# Mutating a nanobody against a thiol-disulfide oxidoreductase

The target is a thiol-disulfide oxidoreductase from Actinomycetota, possibly one domain of a larger protein. Its site takes in a helix running through T, V, N and R residues, neighbouring strands and loops, and the C-terminal tail. The binder is a 121-residue nanobody. All structures and outcomes here are computed predictions, untested by experiment.

Target sequence: MRPLMIFDGDCGFCTASVNVIRRWIRPDCDIEPWQYTDLPQFNLTPEECTQAVQFVDANRRVSSGSRAVMAMLRTAPLPWPVVGAIGDLPGIAWVANRTYKWIALNREKLPGSTPACSVPAA

Starting nanobody: QVQLVESGGGLVQAGGSLRLSCAASGFTSRVWRMEWYRQAPGKEREGVALIYGGGHGTRYADSVKGRFTISRDNAKNTVYLQMNSLKPEDTAVYYCNVASFDRGSGPEEYWGQGTQVTVSA

Modelled complex:
């Protein structure tokens, strides 16, 4: 299968990030909102996809968060695969994971986020 | 060319029913979320109901739960809002919003022009 990156379509920051990725990084993977994706086939839940971006590689292996970002970079043209490989090194991966988690917790405060009068989750 | 055509609004007495339709045409991309919003005079636009395309169901604002039902005809790319037991507080302009995504253009949103719903006492 083609590699697949799954993002939260209801998240304004996440959507803006996808647009930047498509324009500037140009990864060779499909990108879909989790709200359209058949998540059980990848053993994913809506909660997992809301908390962090997910990446499914050609062998159906799932990476989350910062590791998903690095896996996505590995599919892009040079020099992005190098950045992805470096980001997966032990110490660097830990820092990247901590940074990703901080961003994920504060994403409503980041550029591109939209405080929408959306229908509440119930 | 993407077009959203809203219909079904009008004047109805309290306790009555209306069915709104939003026909989305011209999409070559995947429509993954369809929503209804409303804006009453002097108030901010608020979400009313939404429906996802991937089998993840529907959601409703608390003020309309049990009275409004959102549904979707995937073959026609049309979303419906069945509004029952209407109250004067439901008086507003109702807007259709359609979210799509595509490998070429990425995620996009489209808004309809709105249809007036007026509920008289």
């Amino acid at each position: 299968m083609r590699p697949l990156m799954i993002f939260d379509g209801d998240c304004g920051f996440c959507t803006a990030s996808v647009n930047v990725i498509r324009r500037w990084i140009r990864p060779d993977c499909d990108i879909e909102p989790w709200q359209y994706t058949d998540l059980p086939q990848f053993n994913l839940t809506p909660e997992e996809c809301t908390q962090a971006v997910q990446f499914v590689d050609a062998n159906r292996r799932v990476s989350s968060g910062s590791r998903a970002v690095m896996a996505m970079l590995r599919t892009a043209p040079l020099p992005w695969p190098v950045v992805g490989a470096i980001g997966d090194l032990p110490g660097i991966a830990w820092v990247a994971n901590r940074t990703y988690k901080w961003i994920a917790l504060n994403r409503e405060k980041l550029p591109g986020s939209t405080p929408a009068c959306s229908v509440p989750a119930a | 060319q993407v077009q959203l055509v809203e219909s079904g609004g009008g004047l109805v007495q309290a306790g009555g029913s209306l069915r709104l339709s939003c026909a989305a045409s011209g999409f070559t991309s995947r429509v993954w979320r369809m929503e209804w919003y409303r804006q009453a005079p002097g108030k901010e636009r608020e979400g009313v109901a939404l429906i996802y395309g991937g089998g993840h169901g529907t959601r409703y604002a608390d003020s309309v739960k049990g009275r409004f039902t959102i549904s979707r005809d995937n073959a026609k790319n049309t979303v419906y809002l069945q509004m029952n037991s209407l109250k004067p507080e439901d008086t507003a302009v109702y807007y259709c919003n359609v979210a799509s995504f595509d490998r070429g253009s990425g995620p996009e949103e489209y808004w309809g022009q709105g249809t007036q719903v007026t509920v008289s006492a």

Numbering is sequential along each chain and follows no antibody scheme. At the start, the binder's W32 in CDR1 packs against the target's G9, P33, Q35 and Y36, and its R33 forms a salt bridge with the target's D10. CDR2 lies along target residues 34 to 37, CDR3 reaches the helix spanning T15 to R22, and the framework meets the tail. Each mutant is built on the incumbent, the best design so far, and compared with it.

## 1. G53S+F101Y+G106P

The binder's G53 in CDR2 grazes the target's Q35. In CDR3, F101 packs against target E32, P33 and Y36, while G106 brushes N19 and R22. With these mutations, would the nanobody be a poorer binder?

Yes, it is predicted to be poorer, and the incumbent stays. No reliable pose emerges, so the cause cannot be assigned to any one mutation.

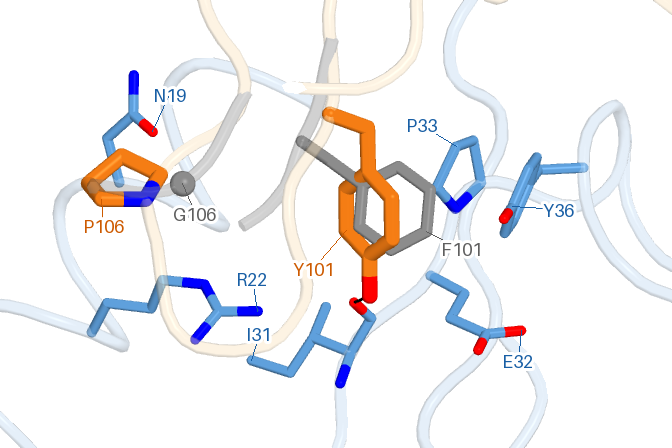
Binder mutations F101Y and G106P near target N19, R22, P33 and Y36, with old side chains gray, new ones orange and target residues blue. Throughout, dashed lines are the polar contacts of just the one model drawn; the discussion ignores those that don't recur across predictions.

## 2. R30T

The binder's R30 in CDR1 rests on the target's Y36. Which way does predicted binding move?

Neither way, so the mutation is not kept. T30 still packs on Y36, suggesting that this contact needs neither length nor charge. Elsewhere, binder R33 and Y37 gain hydrogen bonds to the target's backbone, while H56 loses one.

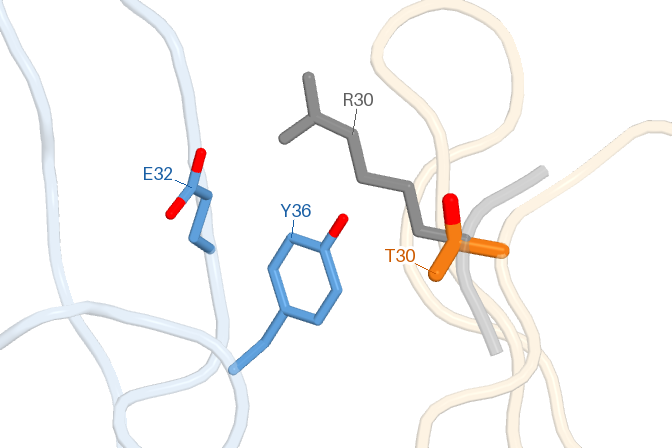
Binder mutation R30T beside target E32 and Y36.

## 3. Y52P+G106K

The binder's Y52 in CDR2 hydrogen-bonds to the target's D10 and packs against D10 and Q35. G106 lightly touches the target helix. Is this mutant a stronger binder?

No, it is predicted to be weaker and is dropped. Its pose is uncertain. Proline cannot supply tyrosine's hydroxyl or aromatic face, a plausible cost, though lysine near the target's R22 may also contribute.

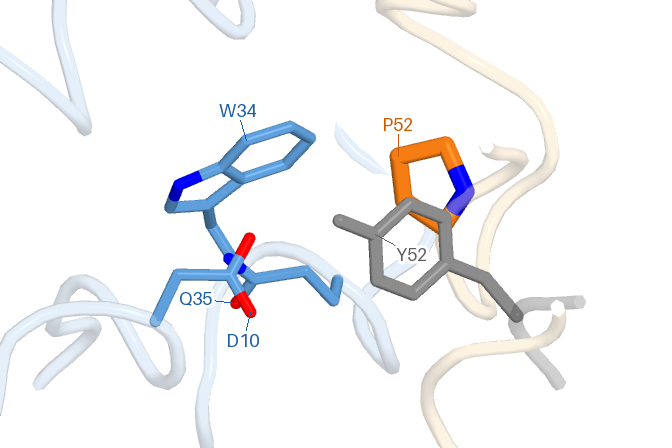
Binder mutation Y52P beside target D10, W34 and Q35.

## 4. F101Y+R103Y+G106W

All these positions lie in CDR3. F101 covers the target's E32, P33 and Y36, and G106 skims the helix. R103 forms a salt bridge with target D30 and a backbone hydrogen bond with R22. Would the mutations compromise the binder's hold?

Yes, the predicted hold weakens, and the incumbent remains. There is no dependable pose to inspect. So much aromatic bulk may be hard to fit into one loop.

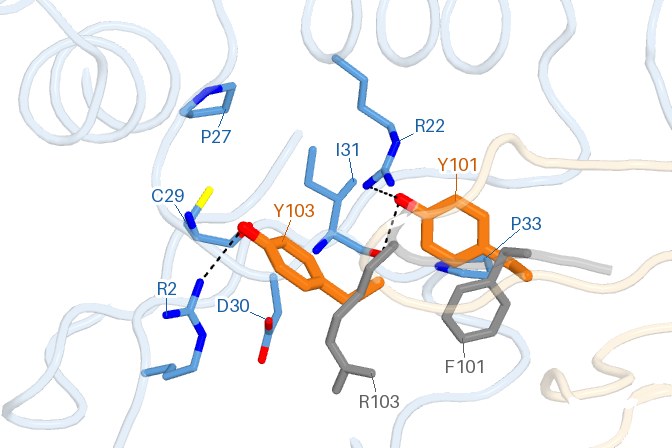
Binder mutations F101Y and R103Y among target R22, D30, I31 and P33.

## 5. G47R+L50F+R103K

The binder's framework residue G47 makes a backbone-to-backbone hydrogen bond with the target's C117. L50 in CDR2 grazes target V119, and R103 pairs with target D30. Do these mutations make the binder less effective?

Yes, it is computed to be less effective and is set aside. The complex cannot be placed with confidence. Lysine preserves the charge at 103, so crowding of the target's tail by R47 or F50 is one possibility.

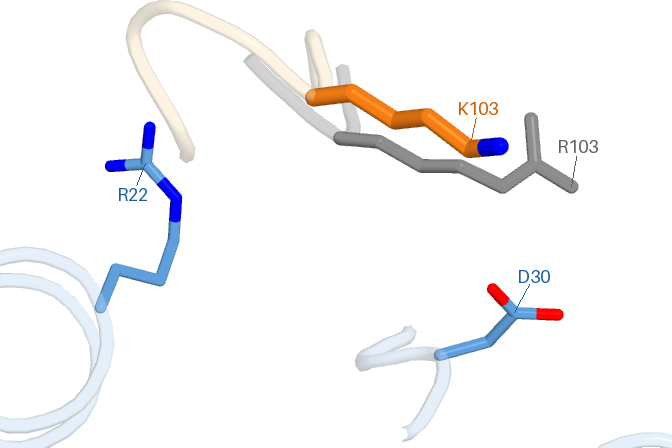
Binder mutation R103K beside target R22 and D30.

## 6. E46N

The binder's framework residue E46 makes only glancing contact with the target's C117. Suppose asparagine stood there: would binding be poorer?

No, it is predicted to be about as good, and the incumbent is retained. N46 brushes target S118. Binder G47 gains a backbone hydrogen bond to S118, while H56 loses its bond to target T37. The charge at this peripheral position seems to matter little.

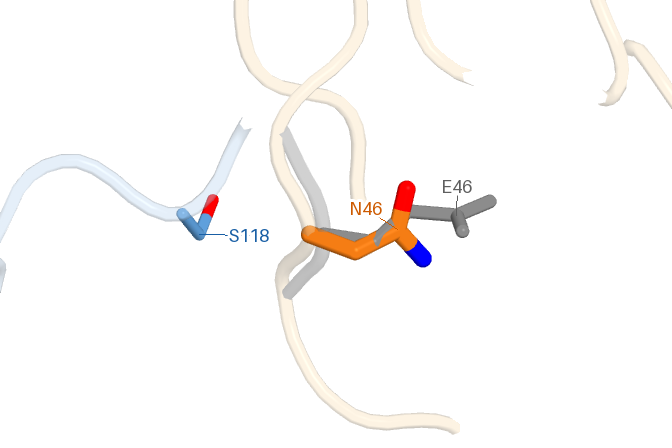
Binder mutation E46N near target S118, with the old binder laid onto the new pose.

## 7. A49M+Y52A+R103F

The binder's framework residue A49 just reaches the target's V119. Y52 engages target D10 and Q35, and R103 engages R22 and D30. In which direction does binding change?

Downward, by prediction, so this mutant is discarded. No trustworthy pose results. As in mutant 3, the tyrosine that bonds to D10 is gone, which suggests it matters, although neither mutant tests that alone.

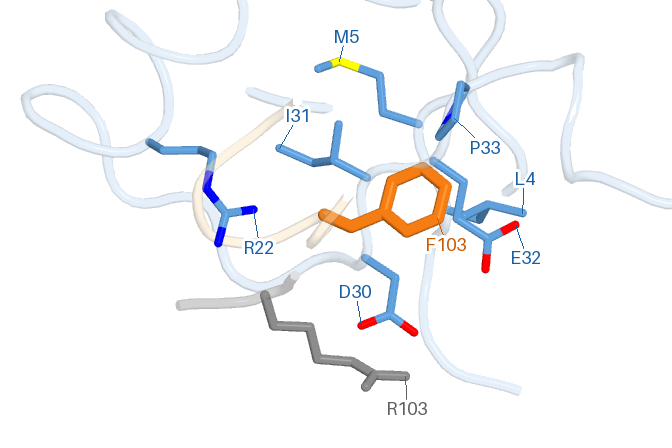
Binder mutation R103F near target R22, D30 and I31, with the mutant laid onto the earlier design's pose.

## 8. R30K+G104L

The binder's R30 lies against the target's Y36, and G104 in CDR3 is barely within reach of target R22. Does this pair give a stronger binder?

Yes, it is predicted to be stronger and becomes the incumbent. K30 keeps the Y36 contact, and the backbone of L104 hydrogen-bonds to R22. That bond needs no particular side chain, so leucine may instead help by limiting the loop's flexibility. Credit cannot be divided between the mutations.

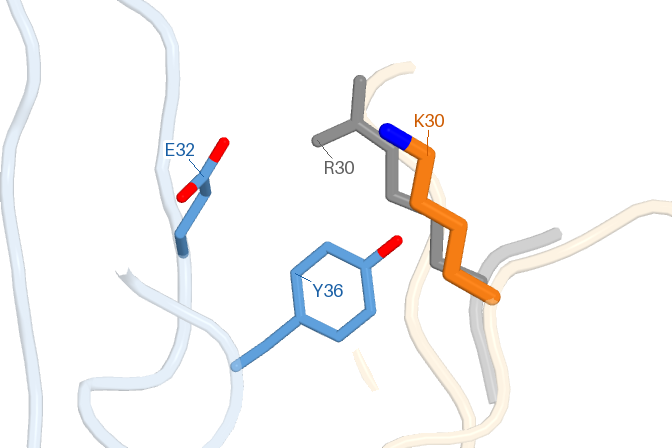
Binder mutation R30K beside target E32 and Y36.

## 9. P107H

The binder's P107 in CDR3 packs against the target's F7, T15, V18 and N19. Would histidine compromise the hold?

Unlikely: the predicted hold tightens, and this mutant is the new incumbent. H107 packs only on T15, but binder F101 shifts from target E32 and Y36 onto F7 and V18, and K30 gains a salt bridge with E32. Removing proline may let the loop resettle, with phenylalanine covering the vacated hydrophobic patch.

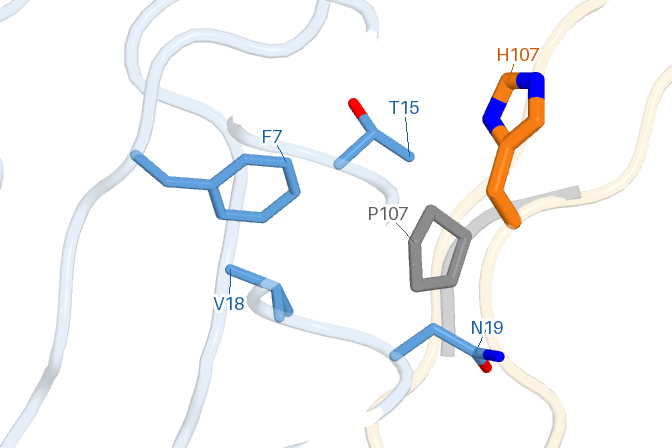
Binder mutation P107H among target F7, T15, V18 and N19.

## 10. F101Y+D102A

The binder's F101 now sits against the target's F7, V18, I31 and P33, while neighbouring D102 grazes target R22. Is the binder less effective with these mutations?

Yes, predicted binding falls sharply, and the incumbent stands. The pose is unreliable. A hydroxyl may be poorly accommodated among these nonpolar residues. Every mutant containing F101Y has fared worse, though always alongside other changes.

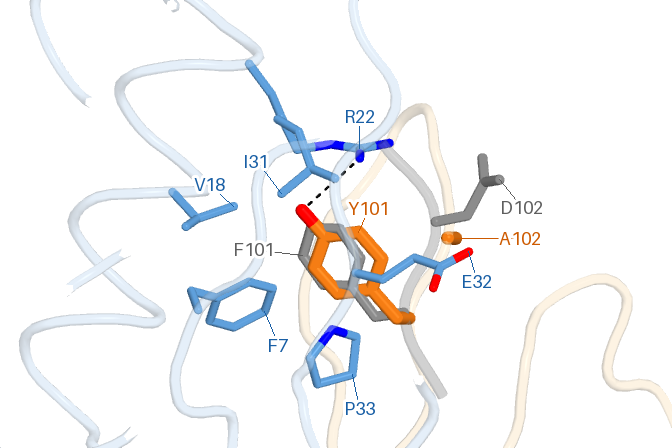
Binder mutations F101Y and D102A near target F7, V18, R22, I31 and P33.

## 11. G54R+F101W

The binder's G54 in CDR2 shares a backbone-to-backbone hydrogen bond with the target's Q35, and F101 occupies the hydrophobic patch. Would this mutant be a poorer binder?

Yes, far poorer in the prediction, and it is not kept. R54 packs on target Y36 and lacks the Q35 bond. W101 retains the patch and adds a hydrogen bond to the target's I31 backbone, while binder R103 loses contact with P27 and I31. Glycine may permit a backbone shape that arginine cannot, but tryptophan's bulk could also be responsible.

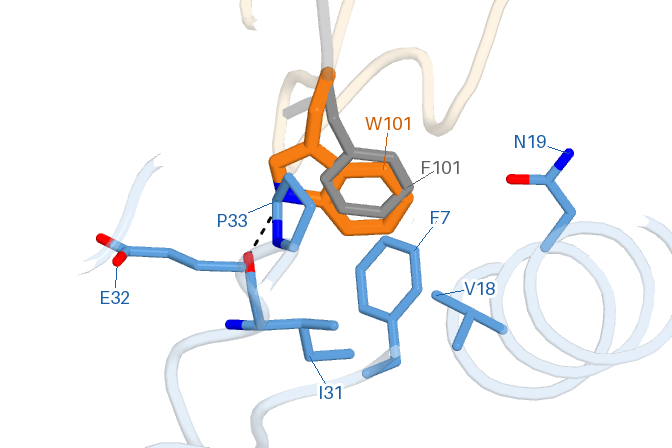
Binder mutation F101W among target F7, V18, I31 and P33.

## 12. G54N+L104K

The backbones of binder G54 and L104 hydrogen-bond to the target's Q35 and R22, respectively. Which way does binding go?

Steeply downward, as modelled, leaving the incumbent in place. K104 keeps its bond, though it brings positive charge near R22. N54 trades the Q35 bond for packing on target Y36, and binder K30, W32 and H56 also lose contacts. Both replacements of G54 lose the same bond, which points toward a need for glycine without isolating it.

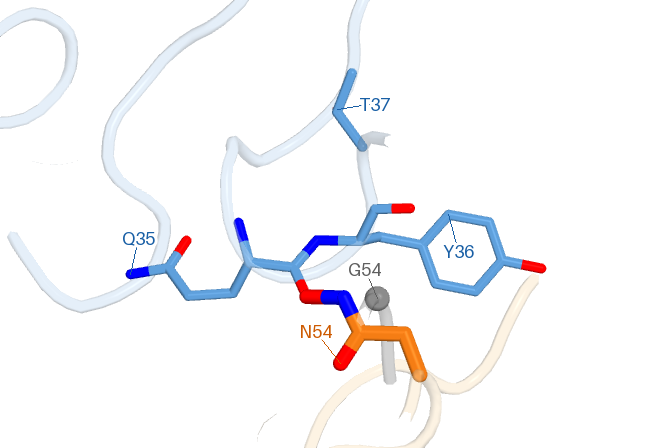
Binder mutation G54N beside target Q35, Y36 and T37.

## 13. D102S+R103Y+S105V

In CDR3, D102 brushes the target's R22 and the backbone of S105 bonds to it. R103 now packs on target I31 and bonds to the P27 backbone, but sits close to the positively charged R2. Is this mutant stronger?

Yes, it is predicted to bind more strongly and takes over as incumbent. Y103 keeps the P27 bond, packs against target R22, R26, P27 and I31, and adds a backbone bond to R22. S102 and V105 keep their predecessors' contacts. A neutral ring probably suits these arginine-rich surroundings better than another positive charge, though the other mutations may help.

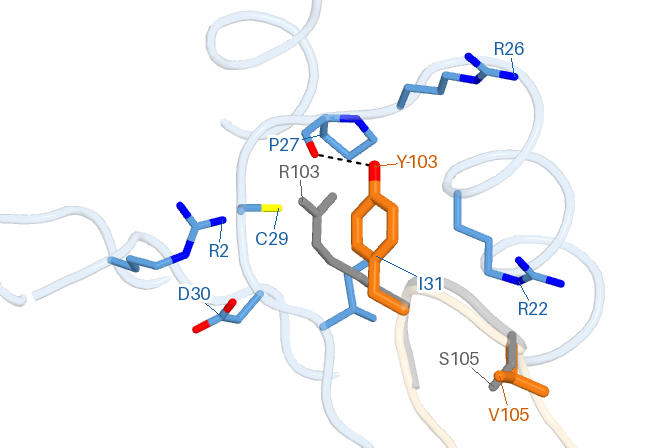
Binder mutations R103Y and S105V near target R2, R22, R26, P27 and I31.

## 14. K30R+Y103R+L104G

The binder's K30 packs on the target's Y36 and forms a salt bridge with E32. Y103 nestles against target R22, R26, P27 and I31, and L104 bonds to R22 through its backbone. Would restoring the starting residues compromise the hold?

Yes, a looser hold is expected, so the incumbent survives. R30 lacks the salt bridge, and R103 leaves R22 and R26 and again approaches R2. G104 keeps the backbone bond. Lost packing and renewed repulsion are plausible causes.

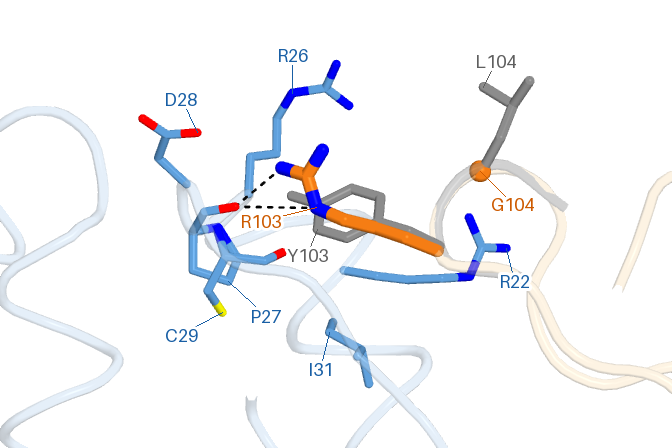
Binder mutations Y103R and L104G near target R22, R26, P27 and I31.

## 15. K30G+V105W

The binder's K30 contacts the target's E32 and Y36, while the V105 backbone bonds to target R22. Does this pair render the binder less effective?

Yes, much less effective by prediction, and it is dropped. G30 barely reaches Y36, and W105 merely grazes target N19, without the R22 bond. Binder Y103 loses its packing on R22 and R26 and its bond to P27. Tryptophan may displace the loop, while glycine leaves nothing to cover Y36.

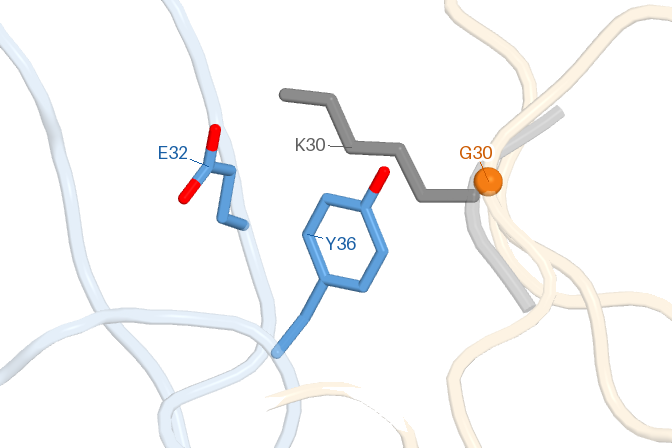
Binder mutation K30G beside target E32 and Y36.

## 16. G53T+G106P

The binder's G53 lightly touches the target's Q35, as G106 does R22. With threonine and proline there, would the nanobody be a poorer binder?

No, it is predicted to be a better one and becomes the incumbent. P106 packs against target V18, N19, R22 and I31, while T53 only grazes Y36. Binder F101 regains target E32 and Y36, and R33 picks up C117, although K30 loses its salt bridge. Proline probably fills space against the helix and stiffens CDR3, but it is not tested alone. It also appears in the poorer mutant 1, so context seems to matter.

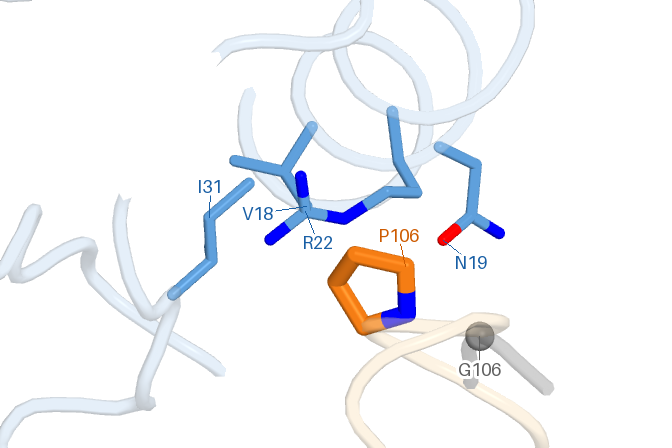
Binder mutation G106P against target V18, N19, R22 and I31.

## What does this target want from a binder?

Mutant 16 is the best design overall, with a confidently modelled interface and far better predicted binding than the start. It carries R30K+G53T+D102S+R103Y+G104L+S105V+G106P+P107H.

Final nanobody: QVQLVESGGGLVQAGGSLRLSCAASGFTSKVWRMEWYRQAPGKEREGVALIYTGGHGTRYADSVKGRFTISRDNAKNTVYLQMNSLKPEDTAVYYCNVASFSYLVPHEEYWGQGTQVTVSA

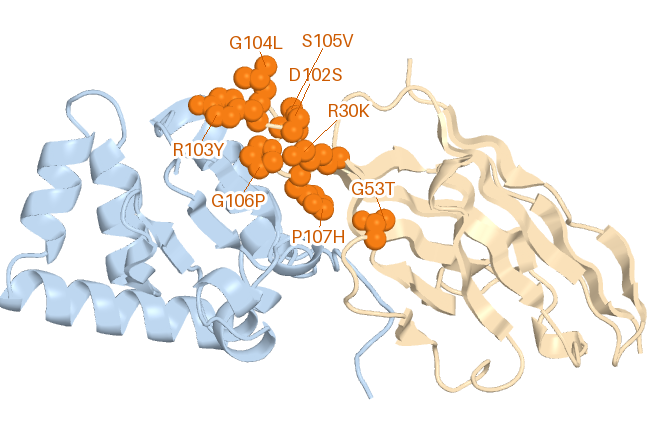
The whole final complex, with the target pale blue, the binder pale orange and side chains that differ from the start as orange spheres.

The predictions favor keeping the binder's aromatic contacts: W32 and F101 against the target's P33 and Y36, and Y52 and H56 against Q35. The target's acidic D10 is served by a salt bridge from binder R33 and a hydrogen bond from Y52. Binder position 30 seems to need a side chain that reaches Y36, while G47 and L50 hold the target's tail.

Along the target helix, they favor a neutral aromatic at binder position 103 against R22, proline at 106 against V18 and I31, and histidine at 107 beside T15, with the loop's backbone available for hydrogen bonds.

They weigh against replacing binder G54 or Y52, enlarging F101, putting tryptophan at 105, stripping position 30 to glycine, and placing positive charge at 103 near the target's R2. These cautions all come from combined mutations, so each is an inference.